Designing a nanobody against Cas2

The target is the CRISPR-associated protein Cas2 from Alphaproteobacteria: MAYFMINYDLEKSKDYQKLITELERLGAAKAALSSWFVELDNTTSEVRDHLSGFVDDDDILIVTAFITKPRYTRMKTPGHNWLNDRFN

The starting nanobody, numbered sequentially along its chain: QVQLVESGGGLVQAGGSLRLACIASGRIFSTYAIAWFRQAPGKEREFVAAIRWSDGRTYYGESVKGRFTISRDNAKNTVYLQMNRLKPEDTAVYFCAALYLIPSPSRWLRSADFWGQGTQVTVSS

A model of the two together, with the target as the first chain:
Amino acid sequence: MAYFMINYDLEKSKDYQKLITELERLGAAKAALSSWFVELDNTTSEVRDHLSGFVDDDDILIVTAFITKPRYTRMKTPGHNWLNDRFN
Amino acid sequence: QVQLVESGGGLVQAGGSLRLACIASGRIFSTYAIAWFRQAPGKEREFVAAIRWSDGRTYYGESVKGRFTISRDNAKNTVYLQMNRLKPEDTAVYFCAALYLIPSPSRWLRSADFWGQGTQVTVSS
Repeated sequence: MAYFMINYDLEKSKDYQKLITELERLGAAKAALSSWFVELDNTTSEVRDHLSGFVDDDDILIVTAFITKPRYTRMKTPGHNWLNDRFN
Repeated sequence: QVQLVESGGGLVQAGGSLRLACIASGRIFSTYAIAWFRQAPGKEREFVAAIRWSDGRTYYGESVKGRFTISRDNAKNTVYLQMNRLKPEDTAVYFCAALYLIPSPSRWLRSADFWGQGTQVTVSS
């Protein structure tokens, strides 16, 4: 299993609900308005390729694999809990 | 966009063997794994085994570890489930399913995107 942070760039006129619904289906945890954590047994490219089907061709989507616990000042509760459940 | 067809079910005596096949067609490279699930009468559907298309990594449910073997034949777009040392509690309808991504095992039932129609396996004592 690998850990990924998923980031996208929200524009006020865009609807990212398709991406959000897919992230929730995969068990992702919201860390910020446009940042999520997810645990998958896939490569970074496989995650990007799949999730790219849930945004438009001109949308920003960033998939980052990580191993060490991210440091932060503030985080949405689901993301905070997600990290604490997996890092000690 | 992915169609899945199971075959190979039937009646077998306890201790016997069966081999199930799941034939995938359509847009199969949009999926990364094929999984087998089973559902016994009056029970919830449970995970049996899964295999990743790219490298053949396998995953097994605790109740079937050491008895069942999942394999793939990429030339035929087919995934096999070899079931050995069958027990009456293995009696169920067996379904294959395709997954886009591979989340934690606890989510695989909820994460399956395409399902076959199922094949009956009956193990007599």

All structures and binding effects described here are computed predictions, and none has been measured.

1. With R110K+S111V, predicted affinity rises, and this mutant becomes the running best. Both mutations lie in the binder's CDR3 loop. Val111 keeps the backbone hydrogen bond that serine made to the target's Arg25 and adds packing against it, plausibly because a branched hydrocarbon suits the nonpolar stem of arginine. Binder position 110 only grazes Arg25, whether as arginine or lysine.

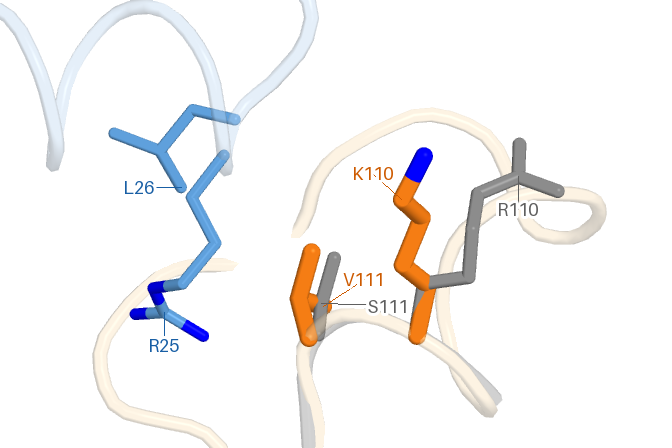
S111V and R110K beside target Arg25 and Leu26, with old side chains gray, new ones orange and target residues blue. The close-ups each come from a single predicted structure, whose polar contacts are dashed; the text follows the consensus of the predictions, so the two can differ.

2. S104R leaves predicted affinity about the same, so the running best stands. In CDR3, Ser104 hardly reaches the target's Met1 and Glu39, whereas arginine packs against Glu39 and forms a salt bridge with it. The new positive charge also lies near the target's Arg86, so repulsion may offset the attraction.

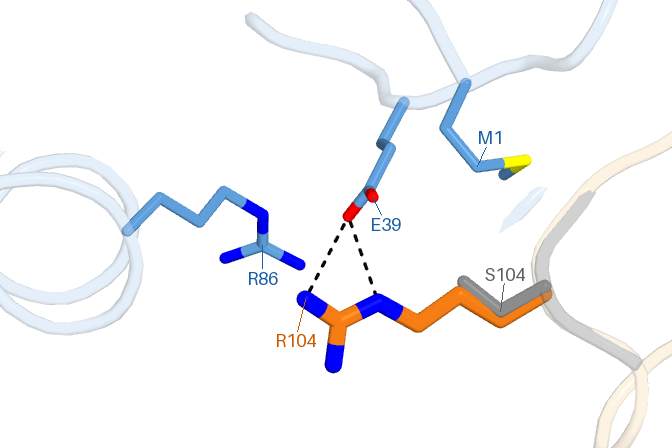
S104R with target Met1, Glu39 and Arg86.

3. For R57K+Y59N+R107F, predicted affinity falls, and the mutant is set aside. In CDR2, Lys57 preserves the salt bridge to the target's Asp41, but the shorter Asn59 loses tyrosine's hydrogen bond to that residue. In CDR3, Arg107 donated hydrogen bonds to the backbone of target Glu24 and Arg25 and lay against Leu26 and Gly27. Phenylalanine has no side-chain donor and keeps only the Gly27 contact. Either loss could be responsible.

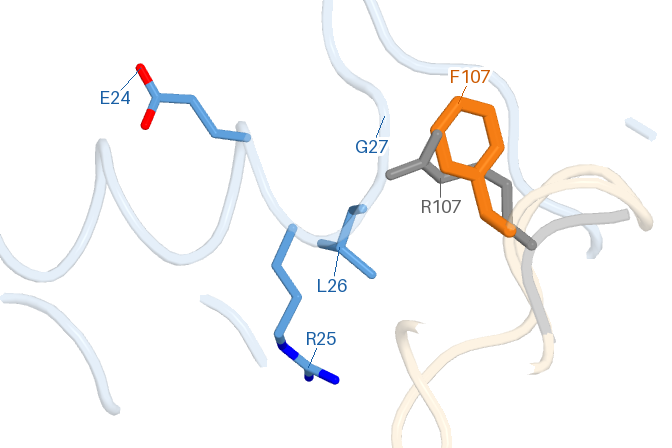
R107F with target Glu24, Arg25, Leu26 and Gly27.

4. S54T+L101K+V111I brings a sharp fall in predicted affinity and is dropped. No reliable pose emerges, so only the old contacts can guide us. The binder's Leu101 nestled among target Leu26, Leu40, Asn42, Val47 and His50, and placing a charge in this partly nonpolar patch is a likely cost. The changes to binder Ser54, at the fringe near target Glu46, and to Val111 may also contribute.

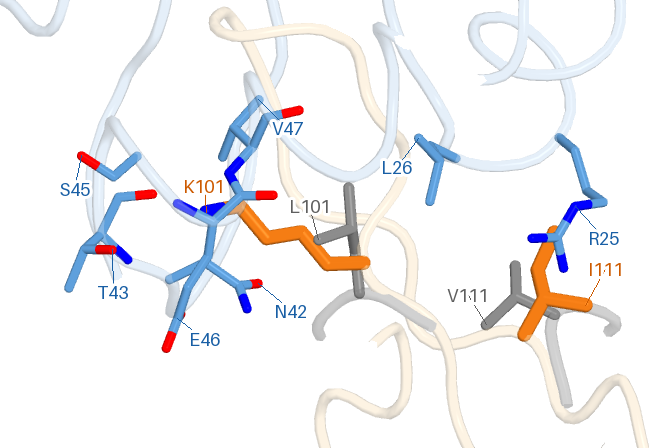
L101K and V111I laid onto the earlier design's pose, with target Arg25, Leu26, Asn42, Glu46 and Val47 among the residues drawn.

5. Under I102T+S104A+R107Q, predicted affinity falls steeply, with no dependable pose, and the running best is unchanged. The binder's Ile102 packed on target Asp41 while its backbone bonded to Asp41 and Asn42. Threonine offers less nonpolar surface there, and glutamine lacks the reach and charge of binder Arg107. Ser104 had little contact to lose, but the three effects cannot be separated.

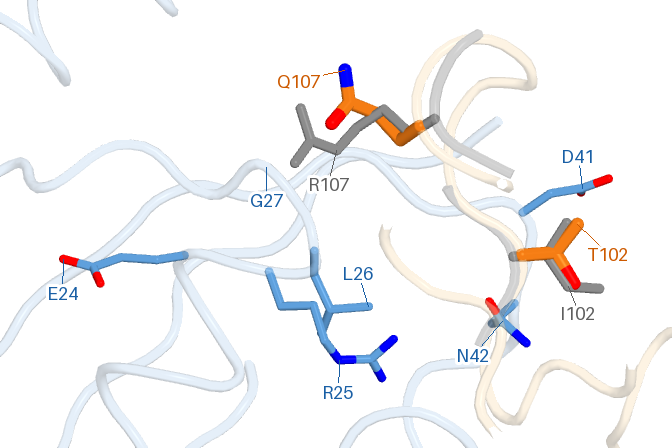
I102T and R107Q with target Glu24 to Gly27, Asp41 and Asn42.

6. R57K raises predicted affinity and gives a new running best. Both arginine and lysine at this CDR2 position form a salt bridge with the target's Asp41, so the contacts do not explain the gain. The same mutation was part of mutant 3, which suggests that its companions caused that decline.

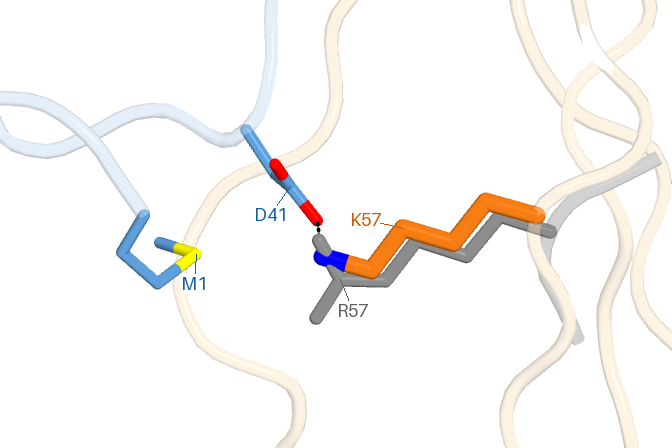
R57K with target Met1 and Asp41.

7. With K57R+S106A+R107Y, predicted affinity falls, and the mutations are not kept. Binder Tyr107 still covers target Leu26 and Gly27 but loses arginine's hydrogen bond to the Arg25 backbone. Binder position 106 has no lasting contact either way. Because K57R undoes the previous gain, tyrosine cannot be assigned the whole loss.

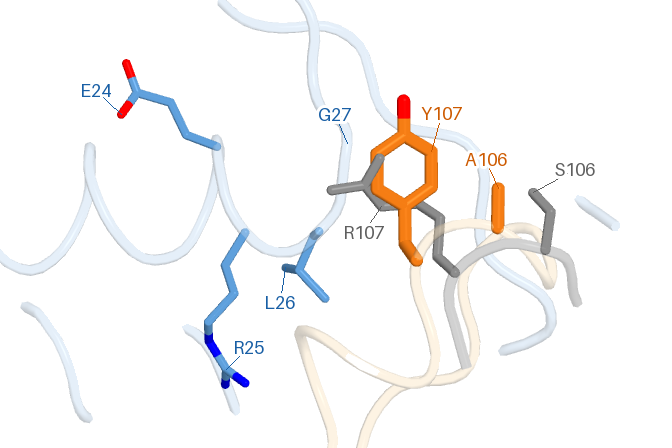
R107Y and S106A with target Glu24, Arg25, Leu26 and Gly27.

8. R52L+D113Y lowers predicted affinity greatly and is discarded. In CDR2, Arg52 held the target's Asp41 by a salt bridge and a hydrogen bond to its backbone, while leucine scarcely meets it. In CDR3, Tyr113 rests against the target's Arg25 but cannot replace aspartate's salt bridge. Packing appears to be a poor substitute for charge pairing at one or both sites.

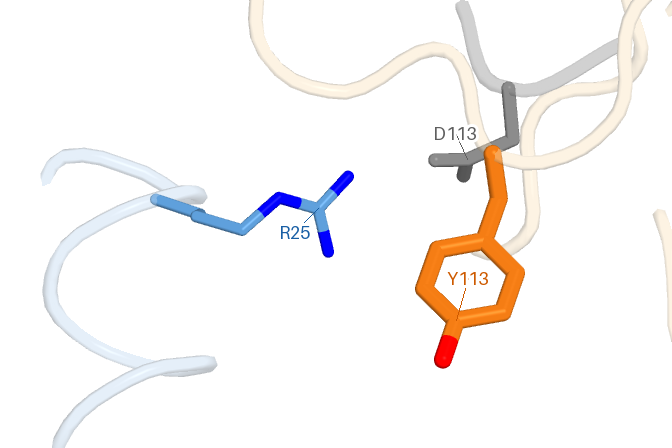
D113Y with target Arg25.

9. For Y32R+Y59L+I102Y, the fall in predicted affinity is large, and the running best remains mutant 6. The complex cannot be placed with confidence. Before mutation, Tyr32 in CDR1 lay against target Glu46, and binder Tyr59 bonded to target Asp41 through a hydroxyl that leucine lacks. A bulky ring at binder position 102 might also crowd the target's Asp41 and Asn42.

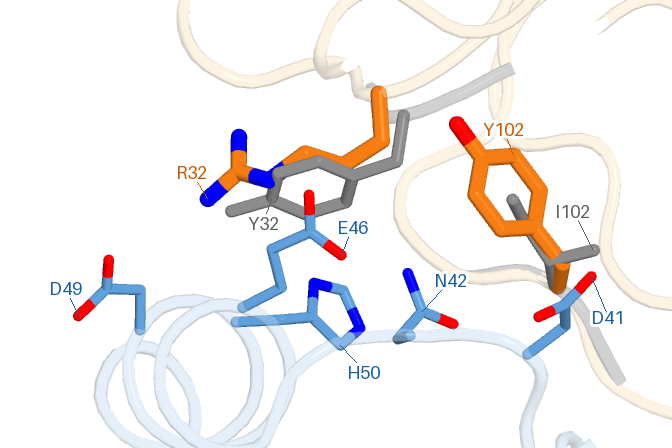
I102Y and Y32R with target Asp41, Asn42, Glu46, Asp49 and His50.

10. V111A makes predicted affinity fall, so valine stays. Binder Ala111 retains the backbone hydrogen bond to the target's Arg25 but no longer packs against it. This single mutation suggests that valine's extra carbons matter, which supports the reading of mutant 1.

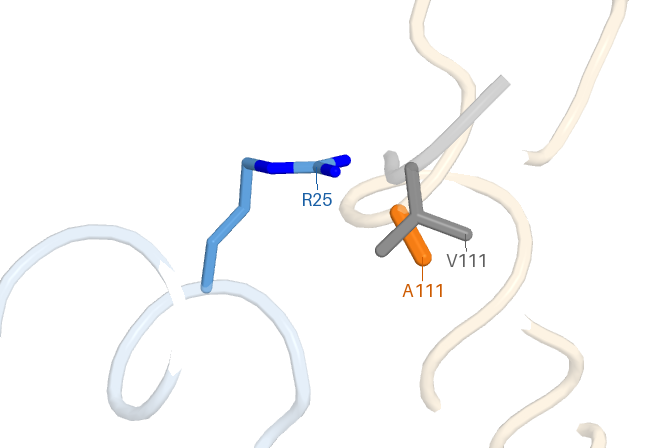
V111A with target Arg25.

11. With T31S+Y100K+S104R, predicted affinity rises, and all three mutations enter the running best. In CDR1, Thr31 had no stable contact, but Ser31 packs on target Glu46 and bonds to Asn42 through its backbone. Neighboring binder Ser30 gains a hydrogen bond to Glu46. Binder Lys100 lies against target His50 as tyrosine did, and Arg104 again pairs with target Glu39 near Arg86. Binder Tyr32 and Leu101 give up packing on target Glu46 and Val47, respectively. Since S104R alone was neutral, the new CDR1 contacts are an appealing explanation, though no mutant isolates them.

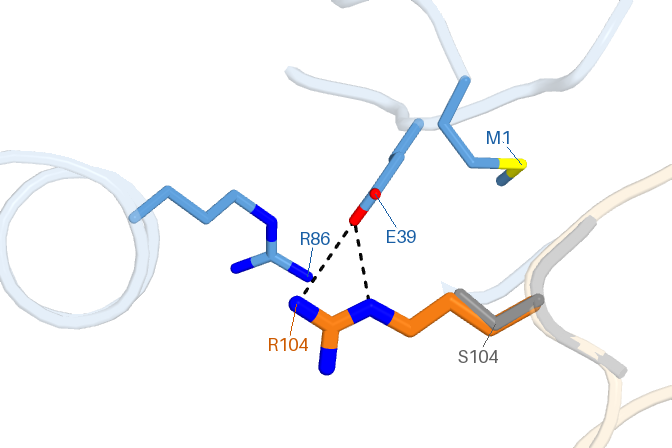
S104R with target Met1, Glu39 and Arg86.

12. S31T+R104I+D113Y causes predicted affinity to fall heavily and is not carried forward. No trustworthy pose is available. The mutations remove the binder side chains that formed salt bridges with target Glu39 and Arg25, and reverse the CDR1 change. D113Y also appeared in mutant 8, making it a suspect, although it is never tested alone.

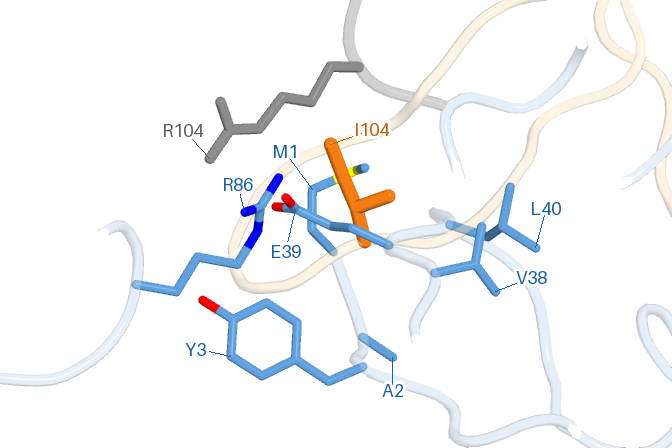
R104I laid onto the earlier design's pose, with target Met1, Glu39, Leu40 and Arg86 among the residues drawn.

13. For S54A+R107K, predicted affinity falls, leaving mutant 11 as the running best. Binder position 54 only brushes target Glu46 before and after. Binder Lys107 keeps the positive charge and the contact with target Gly27, yet loses the Leu26 packing and the hydrogen bond to the Arg25 backbone. This site probably needs arginine's flat guanidinium group, beyond charge alone.

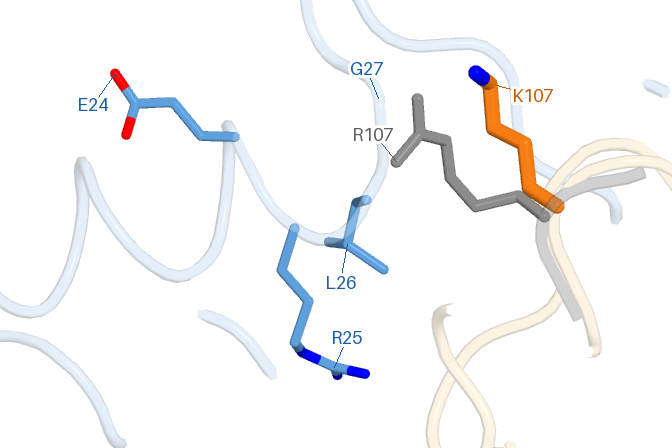
R107K with target Glu24, Arg25, Leu26 and Gly27.

14. R52M+L101M+I102T lowers predicted affinity and is passed over. Binder Met52 gives up arginine's polar grip on target Asp41. Met101 keeps leucine's contacts and also reaches target Glu46, while Thr102 preserves the backbone bonds but stops packing on target Asn42. Binder Ser30 loses its bond to Glu46. The lost salt bridge is a plausible cause, since the two CDR3 positions retain most of their contacts.

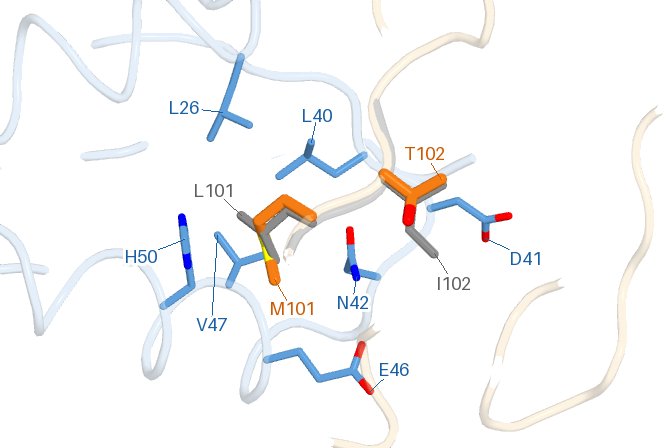
L101M and I102T with target Leu26, Leu40, Asp41, Asn42, Glu46, Val47 and His50.

15. With I102H+V111I, predicted affinity falls sharply, and neither mutation is kept. Binder His102 retains the backbone bonds and adds side-chain hydrogen bonds to target Asn42 and the Asp41 backbone, but no longer packs on Asp41. Binder Ile111 meets target Arg25 as valine did. In CDR1, Ser30 and Ser31 lose their hydrogen bonds to target Glu46 and Asn42. New bonds at one position may therefore come at the expense of fit in another loop.

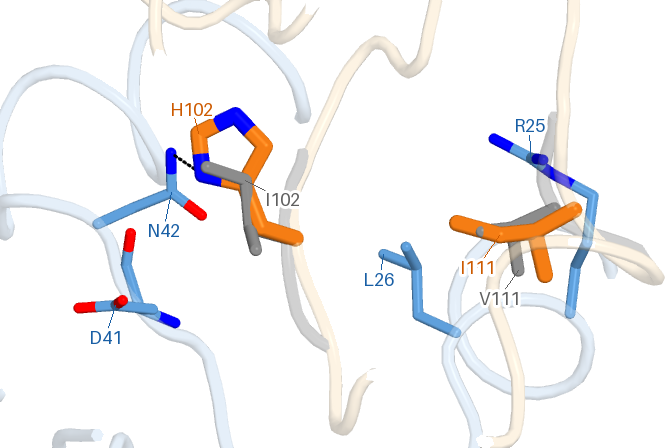
I102H and V111I with target Arg25, Leu26, Asp41 and Asn42.

16. K57S+R104S+D113P produces a large fall in predicted affinity and is set aside. Each mutation removes a salt bridge, to target Asp41, Glu39 and Arg25, respectively, and proline may also constrain CDR3. Binder Lys100 gains a backbone hydrogen bond to target Arg25 and Leu101 regains target Val47, but these apparently do not compensate.

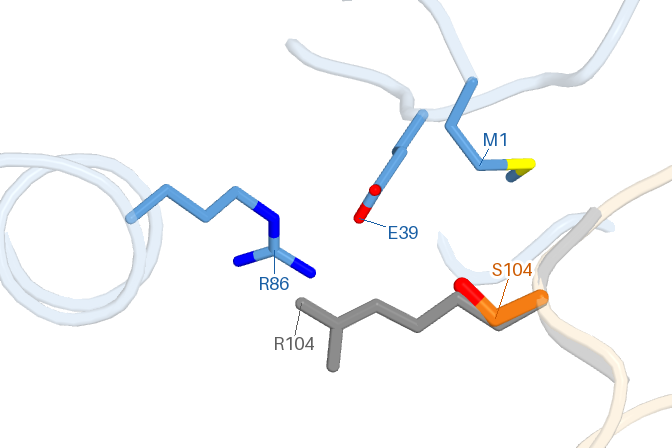
R104S with target Met1, Glu39 and Arg86.

The best design overall is mutant 11, which carries T31S+R57K+Y100K+S104R+R110K+S111V relative to the start. Its predicted affinity is far higher than the starting nanobody's, and its interface is modelled with confidence.

Its sequence is: QVQLVESGGGLVQAGGSLRLACIASGRIFSSYAIAWFRQAPGKEREFVAAIRWSDGKTYYGESVKGRFTISRDNAKNTVYLQMNRLKPEDTAVYFCAALKLIPRPSRWLKVADFWGQGTQVTVSS

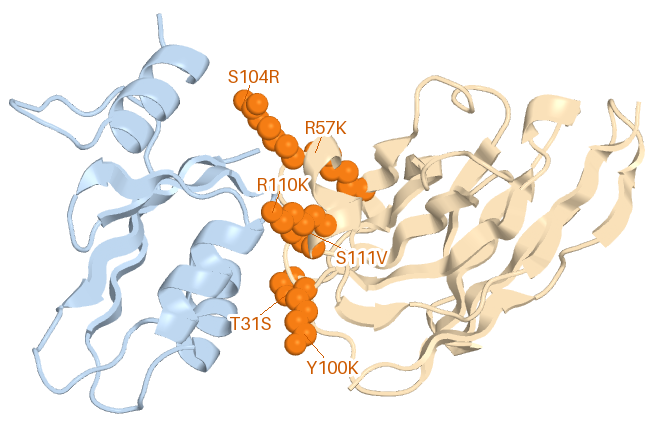
The final complex, with the target pale blue, the binder pale orange and side chains that differ from the start as orange spheres.

The predictions favor a binder that engages both Asp41 and Arg25 on this target. Around Asp41, they favor binder Arg52, Lys57 and the hydroxyl of Tyr59, with Ile102 supplying backbone bonds and nonpolar packing. Around Arg25, they favor an acid at binder position 113, valine at 111 and arginine at 107, which bonds to the target backbone and covers Leu26 and Gly27.

Between these sites, nonpolar binder Leu101 sits against target Leu26, Leu40, Asn42 and His50, supported by Pro103 on Leu40 and Lys100 on His50. Binder Ser30 and Ser31 provide small polar contacts to target Glu46 and Asn42. Binder Arg104 pairs with target Glu39 but shows no predicted benefit alone, perhaps because of nearby Arg86.

The predictions argue against removing the salt bridges to target Asp41 and Arg25, replacing binder Arg107, shrinking Val111, or putting a charge at 101 or a ring at 102. Of these warnings, only the one for Val111 rests on a single mutation, and the others are inferences from combined changes.